# Minibinder swaps against a HigB family toxin

The target is a type II toxin-antitoxin system HigB family toxin from Betaproteobacteria.

Target sequence: MRLIGRDKLKHPSPEALAWLTKWTAEVLVAQWKGPDDVFLQFPKAKVSQTGNFLFMVEDQQLELSLIVAFPQGIVLVNDLREILKNGS

Starting binder: SNLTPEELARAIPRLLRYLRKNKSAVKRASREIFRLAREYEDAAASGSPEVERARRALIRALYRALRAYKRLARRFGVPLRSVKEAVALVANQ

Predicted structure:
């Protein structure tokens, strides 16, 4: 896939950055023709109500949000955000 | 959606016929996304002050496409993932 917006893949945690580096390498060589190929490669991936793909970055409570354009072979990094499970 | 496999097997051919009938519009939307993606990448690579505007234009075009796919999913009674796969198939024919 063609990965766009990689400048958004920044986090102060070295463990998160290591995960994101490995994830980036896997996506750059991937050839996703449709959503099924994403789920085959990343079985824990989810889809939001807006249609974005959501990845949990290890146990960091950090969510990577993507917009995938399958006809164009494009993955846009939409957001990288912390998810707080304890009430916020 | 809670479609049975048999219901889905009937709905997908109807969706594909519709998209093939509208192939020019499908391909035009695809070319627009390619253009906007290139503009964002070029702006990011050159350090252009327009990089955030180019990014927002691409995001807006991608969400416009996703909203259109949701309307098709509702119209044909198929999951959103089936629409994404069908559009990708027709756009690349």
């Amino acid at each position: 896939m063609r990965l766009i917006g990689r400048d958004k893949l920044k986090h102060p945690s070295p463990e998160a950055l290591a995960w994101l580096t490995k994830w980036t390498a896997e996506v750059l060589v991937a050839q996703w023709k449709g959503p099924d190929d994403v789920f085959l490669q990343f079985p824990k991936a989810k889809v939001s109500q807006t249609g974005n793909f959501l990845f949990m970055v290890e146990d960091q409570q950090l969510e990577l949000s993507l917009i995938v354009a399958f006809p164009q072979g494009i993955v846009l990094v939409n957001d990288l955000r912390e998810i707080l499970k304890n009430g916020s | 959606s809670n479609l049975t496999p048999e219901e889905l097997a009937r709905a997908i051919p109807r969706l594909l016929r519709y998209l093939r009938k509208n192939k020019s519009a499908v391909k035009r939307a695809s070319r627009e996304i390619f253009r906007l993606a290139r503009e964002y990448e070029d702006a990011a690579a050159s350090g252009s002050p327009e990089v955030e505007r180019a990014r927002r234009a691409l995001i807006r075009a991608l969400y416009r496409a996703l909203r259109a796919y949701k309307r098709l999913a509702r119209r044909f009674g198929v999951p959103l993932r089936s629409v994404k796969e069908a559009v990708a198939l027709v756009a690349n024919q």

All structures and changes in binding described here are predictions, not measurements.

## 1. Positions 59 and 81

The binder changes I to L at position 59 and R to M at position 81. I59 packs against target L76, while R81 touches target P35 and forms a salt bridge with D36.

The predicted effect is strongly negative, so the starting binder remains the baseline. L59 still meets target L76, and M81 trades the bridge for packing against target V47. Binder N92 also loses its hydrogen bond to target P71. The contacts do not single out either swap.

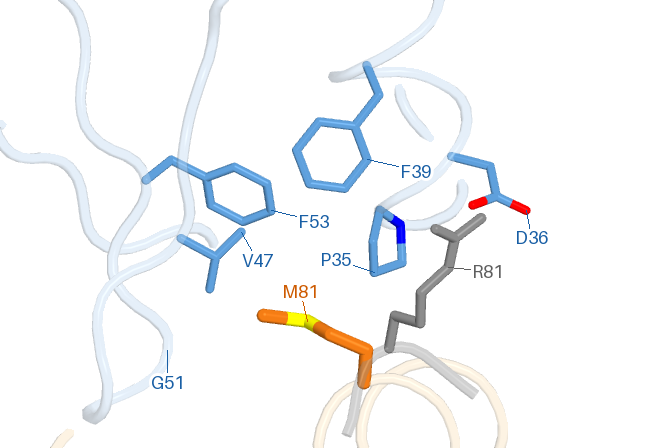
R to M at position 81 near target P35, D36 and V47, with the old side chain gray, the new one orange and target residues blue. Dashes in these pictures mark polar contacts in a single prediction; the text follows the consensus of the predictions, so the two can differ.

## 2. Positions 34 and 44

This design swaps F to D at position 34 and A to S at position 44. F34 rests against target Q72, and A44 has no lasting contact.

It comes out ahead in the prediction and becomes the baseline. D34 forms a salt bridge with target R2, S44 stays unengaged, and binder L66 now meets target G51. Pairing an acid with the arginine plausibly helps, though neither swap is tested alone.

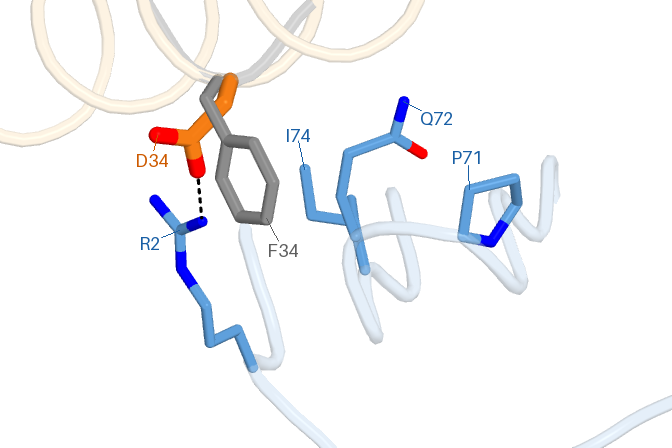
F to D at position 34, with target R2, P71, Q72 and I74.

## 3. Positions 33, 81 and 91

The swaps are I to R at position 33, R to A at position 81 and A to K at position 91. The old residues touch target Q72, P35 and P71, respectively.

A large predicted loss follows, with no reliable placement of the binder. Long, charged side chains may fit poorly against target P71 and Q72.

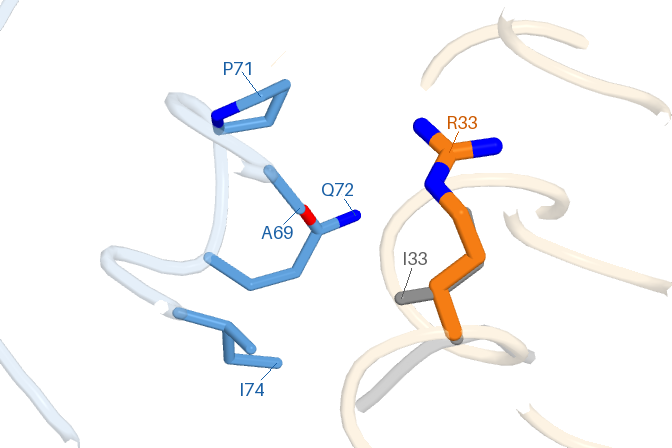
I to R at position 33, overlaid on the earlier pose, beside target P71 and Q72.

## 4. Positions 52, 59 and 62

Here the binder takes E to W at position 52, I to A at position 59 and L to F at position 62. E52 grazes target K8, I59 packs against target L76, and L62 against both I67 and L76.

The design ranks far worse, and its pose is uncertain. Shrinking one side chain while enlarging its neighbor may spoil the fit to this hydrophobic strand surface.

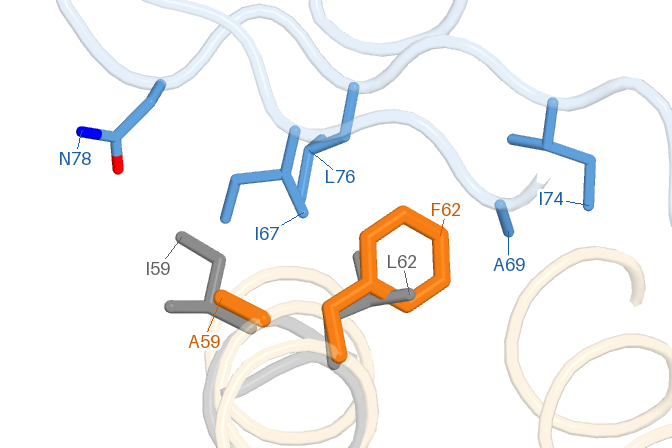
L to F at position 62 and I to A at position 59, with target I67, I74 and L76.

## 5. Positions 18 and 63

This design pairs Y to E at position 18 with Y to K at position 63. Y18 has no steady target contact. Y63 lies against target N52 and I67 and hydrogen-bonds to N52.

The pair is predicted to be very damaging. Neither new residue engages the target. Lysine lacks tyrosine's flat ring and hydroxyl, a likely cost, although E18 could also disturb the binder's fold.

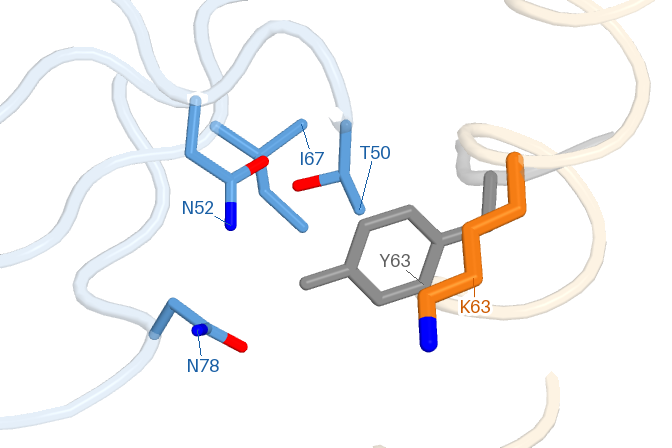
Y to K at position 63, with target T50, N52, I67 and N78.

## 6. Positions 62, 63 and 70

The binder's second helix receives L to K at position 62, Y to L at position 63 and K to L at position 70. L62 covers target I67 and L76, Y63 holds target N52 and I67, and K70 hydrogen-bonds to the backbone of target Q49.

The result falls far behind in the prediction, without a dependable pose. K62 would bring a charge onto a hydrophobic patch, and neither leucine side chain can form hydrogen bonds.

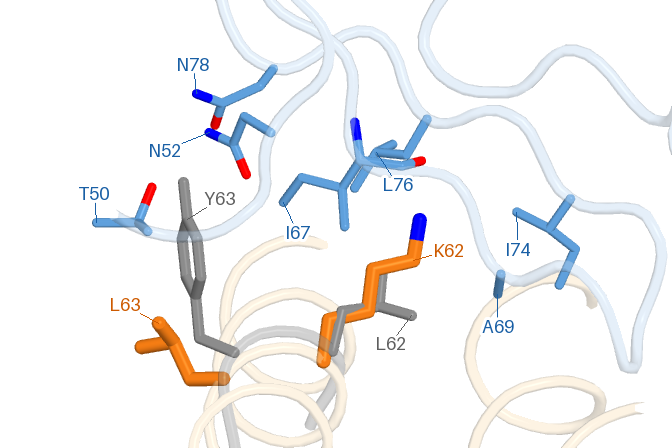
Y to L at position 63 and L to K at position 62, overlaid on the earlier pose, near target N52, I67 and L76.

## 7. Positions 63 and 66

The swaps are Y to R at position 63, which contacts target N52 and I67, and L to A at position 66, which touches target G51.

The predicted loss is large. Neither replacement keeps a steady contact, and binder K70 releases the backbone of target Q49. This stretch of helix probably depends on the packing that the two swaps remove.

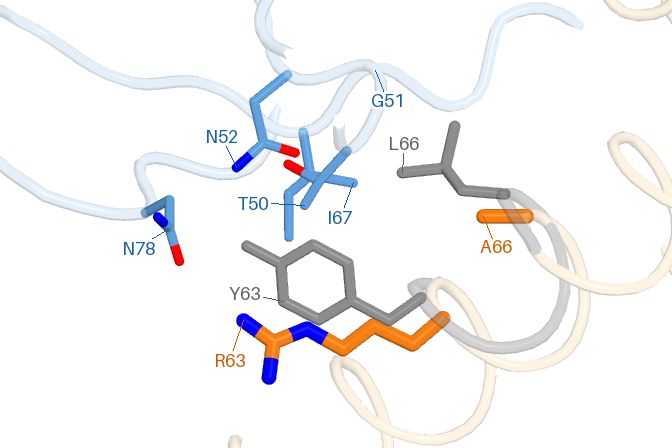
Y to R at position 63 and L to A at position 66, with target G51, N52 and I67.

## 8. Positions 38, 59 and 63

This design combines R to N at position 38, I to M at position 59 and Y to E at position 63. R38 only brushes target R2, I59 sits on target L76, and Y63 on target N52 and I67.

It ranks far worse than the baseline. N38 gains a hydrogen bond to target R2, but M59 makes only glancing contacts and E63 nothing steady. Binder K70 and K84 also lose hydrogen bonds to the target backbone. The new bond apparently cannot offset these losses.

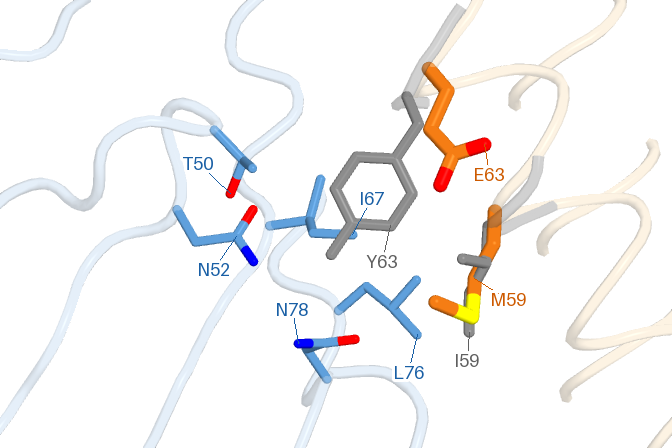
I to M at position 59 and Y to E at position 63, with target N52, I67 and L76.

## 9. Positions 33 and 66

The binder changes I to N at position 33, against target Q72, and L to I at position 66, against target G51.

The effect is strongly negative in the prediction. N33 still meets target Q72, but I66 leaves G51 and only skims target I67 and V68. Despite some new contacts elsewhere, binder S30 and K70 lose their hydrogen bonds to the target. Isoleucine branches closer to the backbone than leucine, which may shift the helix, though N33 could share responsibility.

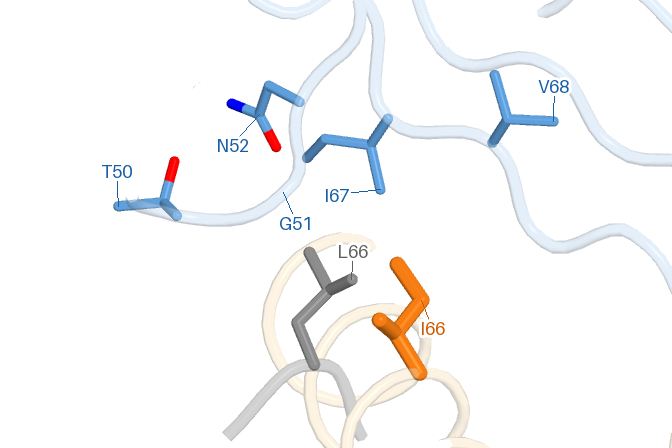
L to I at position 66, with target G51, I67 and V68.

## 10. Positions 34, 55 and 66

The swaps are D to L at position 34, R to Q at position 55 and L to S at position 66. D34 pairs with target R2, and L66 touches target G51. R55 hydrogen-bonds to the backbone of target V77 and N78 while lying against the like-charged K8.

The design comes out far behind in the prediction. L34 gives up the salt bridge and rests on target Q72, Q55 makes only faint contacts, and S66 has no steady partner. With several sites loosened together, the cost cannot be assigned to one.

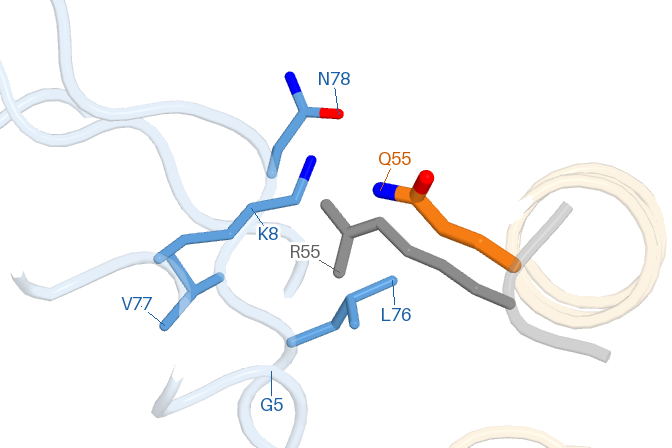
R to Q at position 55, with target K8, V77 and N78.

## 11. Positions 40 and 55

Here the swaps are Y to R at position 40 and R to Y at position 55. Y40 covers target I4, G5 and L76, and R55 contacts target K8, V77 and N78.

The exchange is predicted to be highly damaging and yields no trustworthy pose. Arginine may be a poor substitute for a ring on this largely nonpolar surface, and tyrosine may be too bulky at 55.

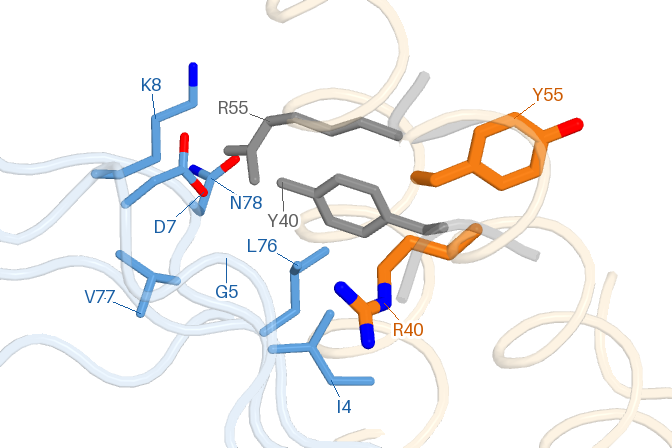
R to Y at position 55 and Y to R at position 40, overlaid on the earlier pose, near target I4, K8 and L76.

## 12. Positions 30, 65 and 84

This design takes S to H at position 30, A to Q at position 65 and K to F at position 84. S30 hydrogen-bonds to target Q72, and A65 has no steady contact. K84 lies against target P35 and F70 and hydrogen-bonds to the backbone of G51.

The combination brings a predicted gain and becomes the baseline. H30 packs against target Q72, Q65 hydrogen-bonds to it, and F84 nestles among target P35, F70 and P71. Binder Y40 gains a hydrogen bond to target D7 and binder Y69 meets target P71, while binder L66 and K70 lose their contacts. An aromatic ring should suit this proline and phenylalanine cluster, but any of the swaps may contribute.

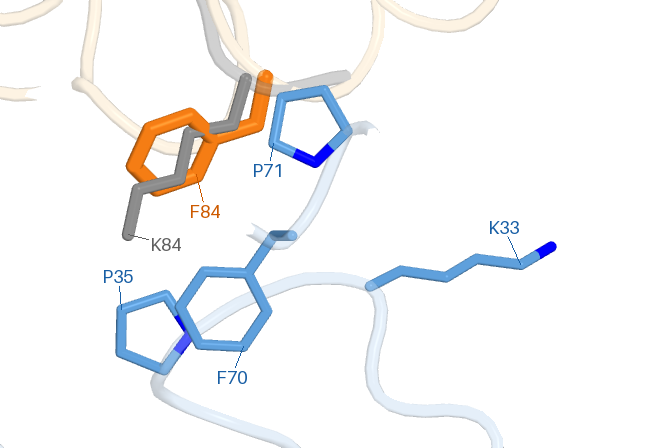
K to F at position 84, with the old binder overlaid on the new pose, beside target P35, F70 and P71.

## 13. Positions 55 and 88

The binder changes R to I at position 55 and A to V at position 88. R55 touches target K8 and N78 and bonds to the backbone of V77 and N78. A88 rests on target P71.

This design ranks worse. I55 packs against target L76 instead, and V88 stays on target P71. Binder E52 loses its salt bridge to target K8, binder Y40 leaves target L76, and binder V87 leaves target P71. The new branched side chains may displace their neighbors.

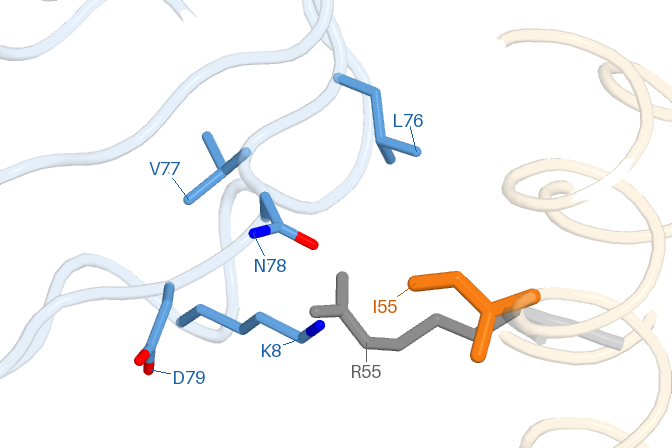
R to I at position 55, with target K8, L76, V77 and N78.

## 14. Positions 55 and 81

The swaps are R to V at position 55, which contacts target K8, V77 and N78, and R to N at position 81, which forms a salt bridge with target D36.

The pair is predicted to be tolerated, ranking about level, and the baseline stays. V55 has no steady contact, N81 only grazes the target, and binder D34 and E52 lose their salt bridges. Relief of repulsion from target K8 may compensate, but the contacts do not explain the tie. Neither arginine appears essential.

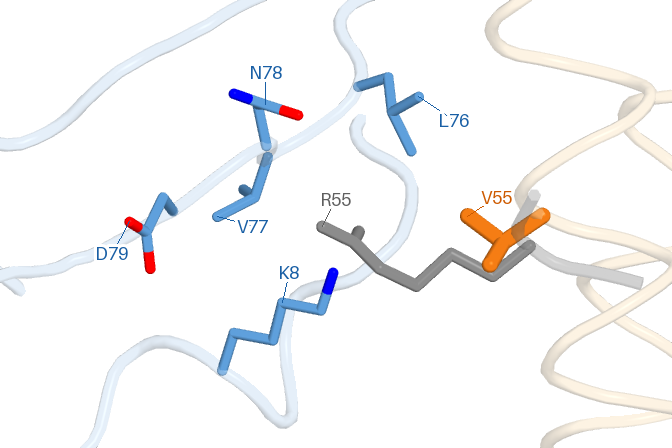
R to V at position 55, with target K8, V77 and N78.

## 15. Positions 37, 40 and 44

The binder's first helix receives A to Q at position 37, Y to W at position 40 and S to K at position 44. A37 lightly touches target R2, I4 and I74, and S44 skims target D7. Y40 covers target I4, G5 and L76 and hydrogen-bonds to D7.

The prediction shows a large loss and no reliable pose. Every replacement is bigger, so crowding is a plausible cause.

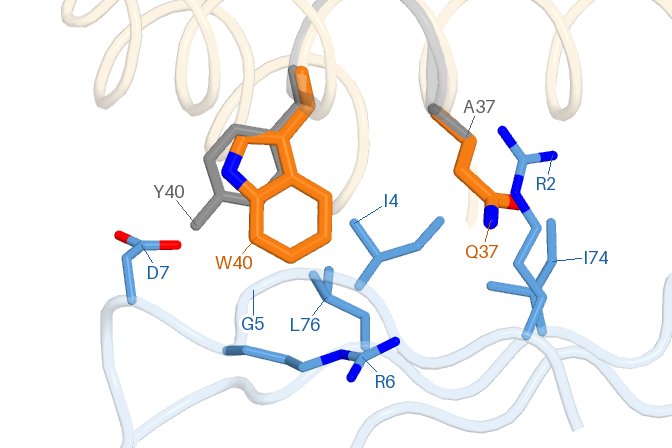
Y to W at position 40 and A to Q at position 37, overlaid on the earlier pose, near target R2, I4, D7 and L76.

## 16. Positions 62 and 88

This design swaps L to Y at position 62, on target I67 and L76, and A to G at position 88, on target P71.

The predicted effect is strongly negative. Y62 keeps target I67, reaches A69 and hydrogen-bonds to the backbone of V68, but leaves L76. G88 loses its contact, and binder D34, Y40 and Y63 each give up interactions. The ring may disrupt the central packing, while glycine may weaken its helix.

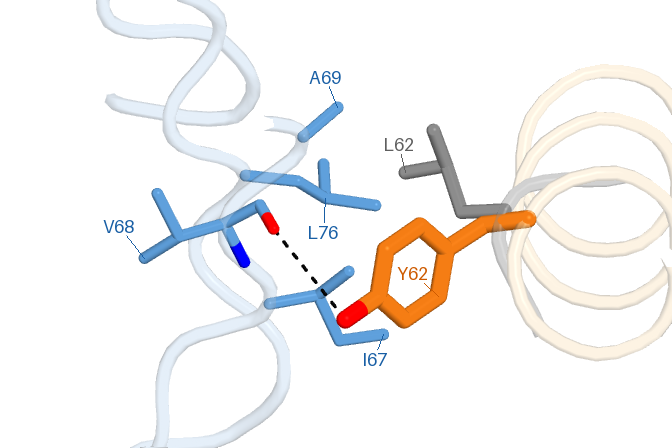
L to Y at position 62, with target I67, V68, A69 and L76.

## The final binder and what the target favors

Design 12, which also carries the swaps from design 2, is the best overall. It ranks far better than the start, with a confidently predicted interface.

Final binder: SNLTPEELARAIPRLLRYLRKNKSAVKRAHREIDRLAREYEDASASGSPEVERARRALIRALYRQLRAYKRLARRFGVPLRSVFEAVALVANQ

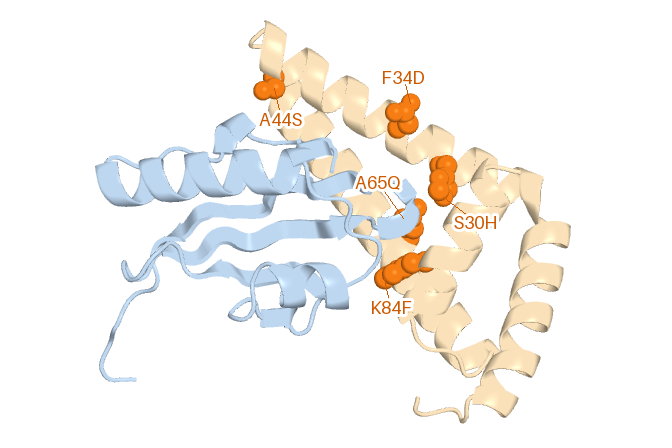
The final complex, with the target pale blue, the binder pale orange and side chains that differ from the start as orange spheres.

Since swaps always come in groups, preferences at single positions are inferences. The predictions favor aliphatic binder residues L58, I59 and L62 over the target's I67 and L76 patch. On either side they favor tyrosines that both pack and hydrogen-bond: binder Y40 at target I4 and D7, and binder Y63 at target N52 and I67.

Around target P35, F70 and P71, the favored binder has aromatic F84 and small A88. It meets target Q72 with H30, I33 and the hydrogen-bonding Q65, and target R2 with acidic D34 and E41. Binder positions 55 and 81 appear more flexible, although only valine paired with asparagine holds level.

The predictions argue against rings or charge at binder position 62, replacing either interface tyrosine at 40 or 63, and adding bulk around position 40. Every design that alters I33, I59 or L66 also ranks far worse, even when the swap looks conservative.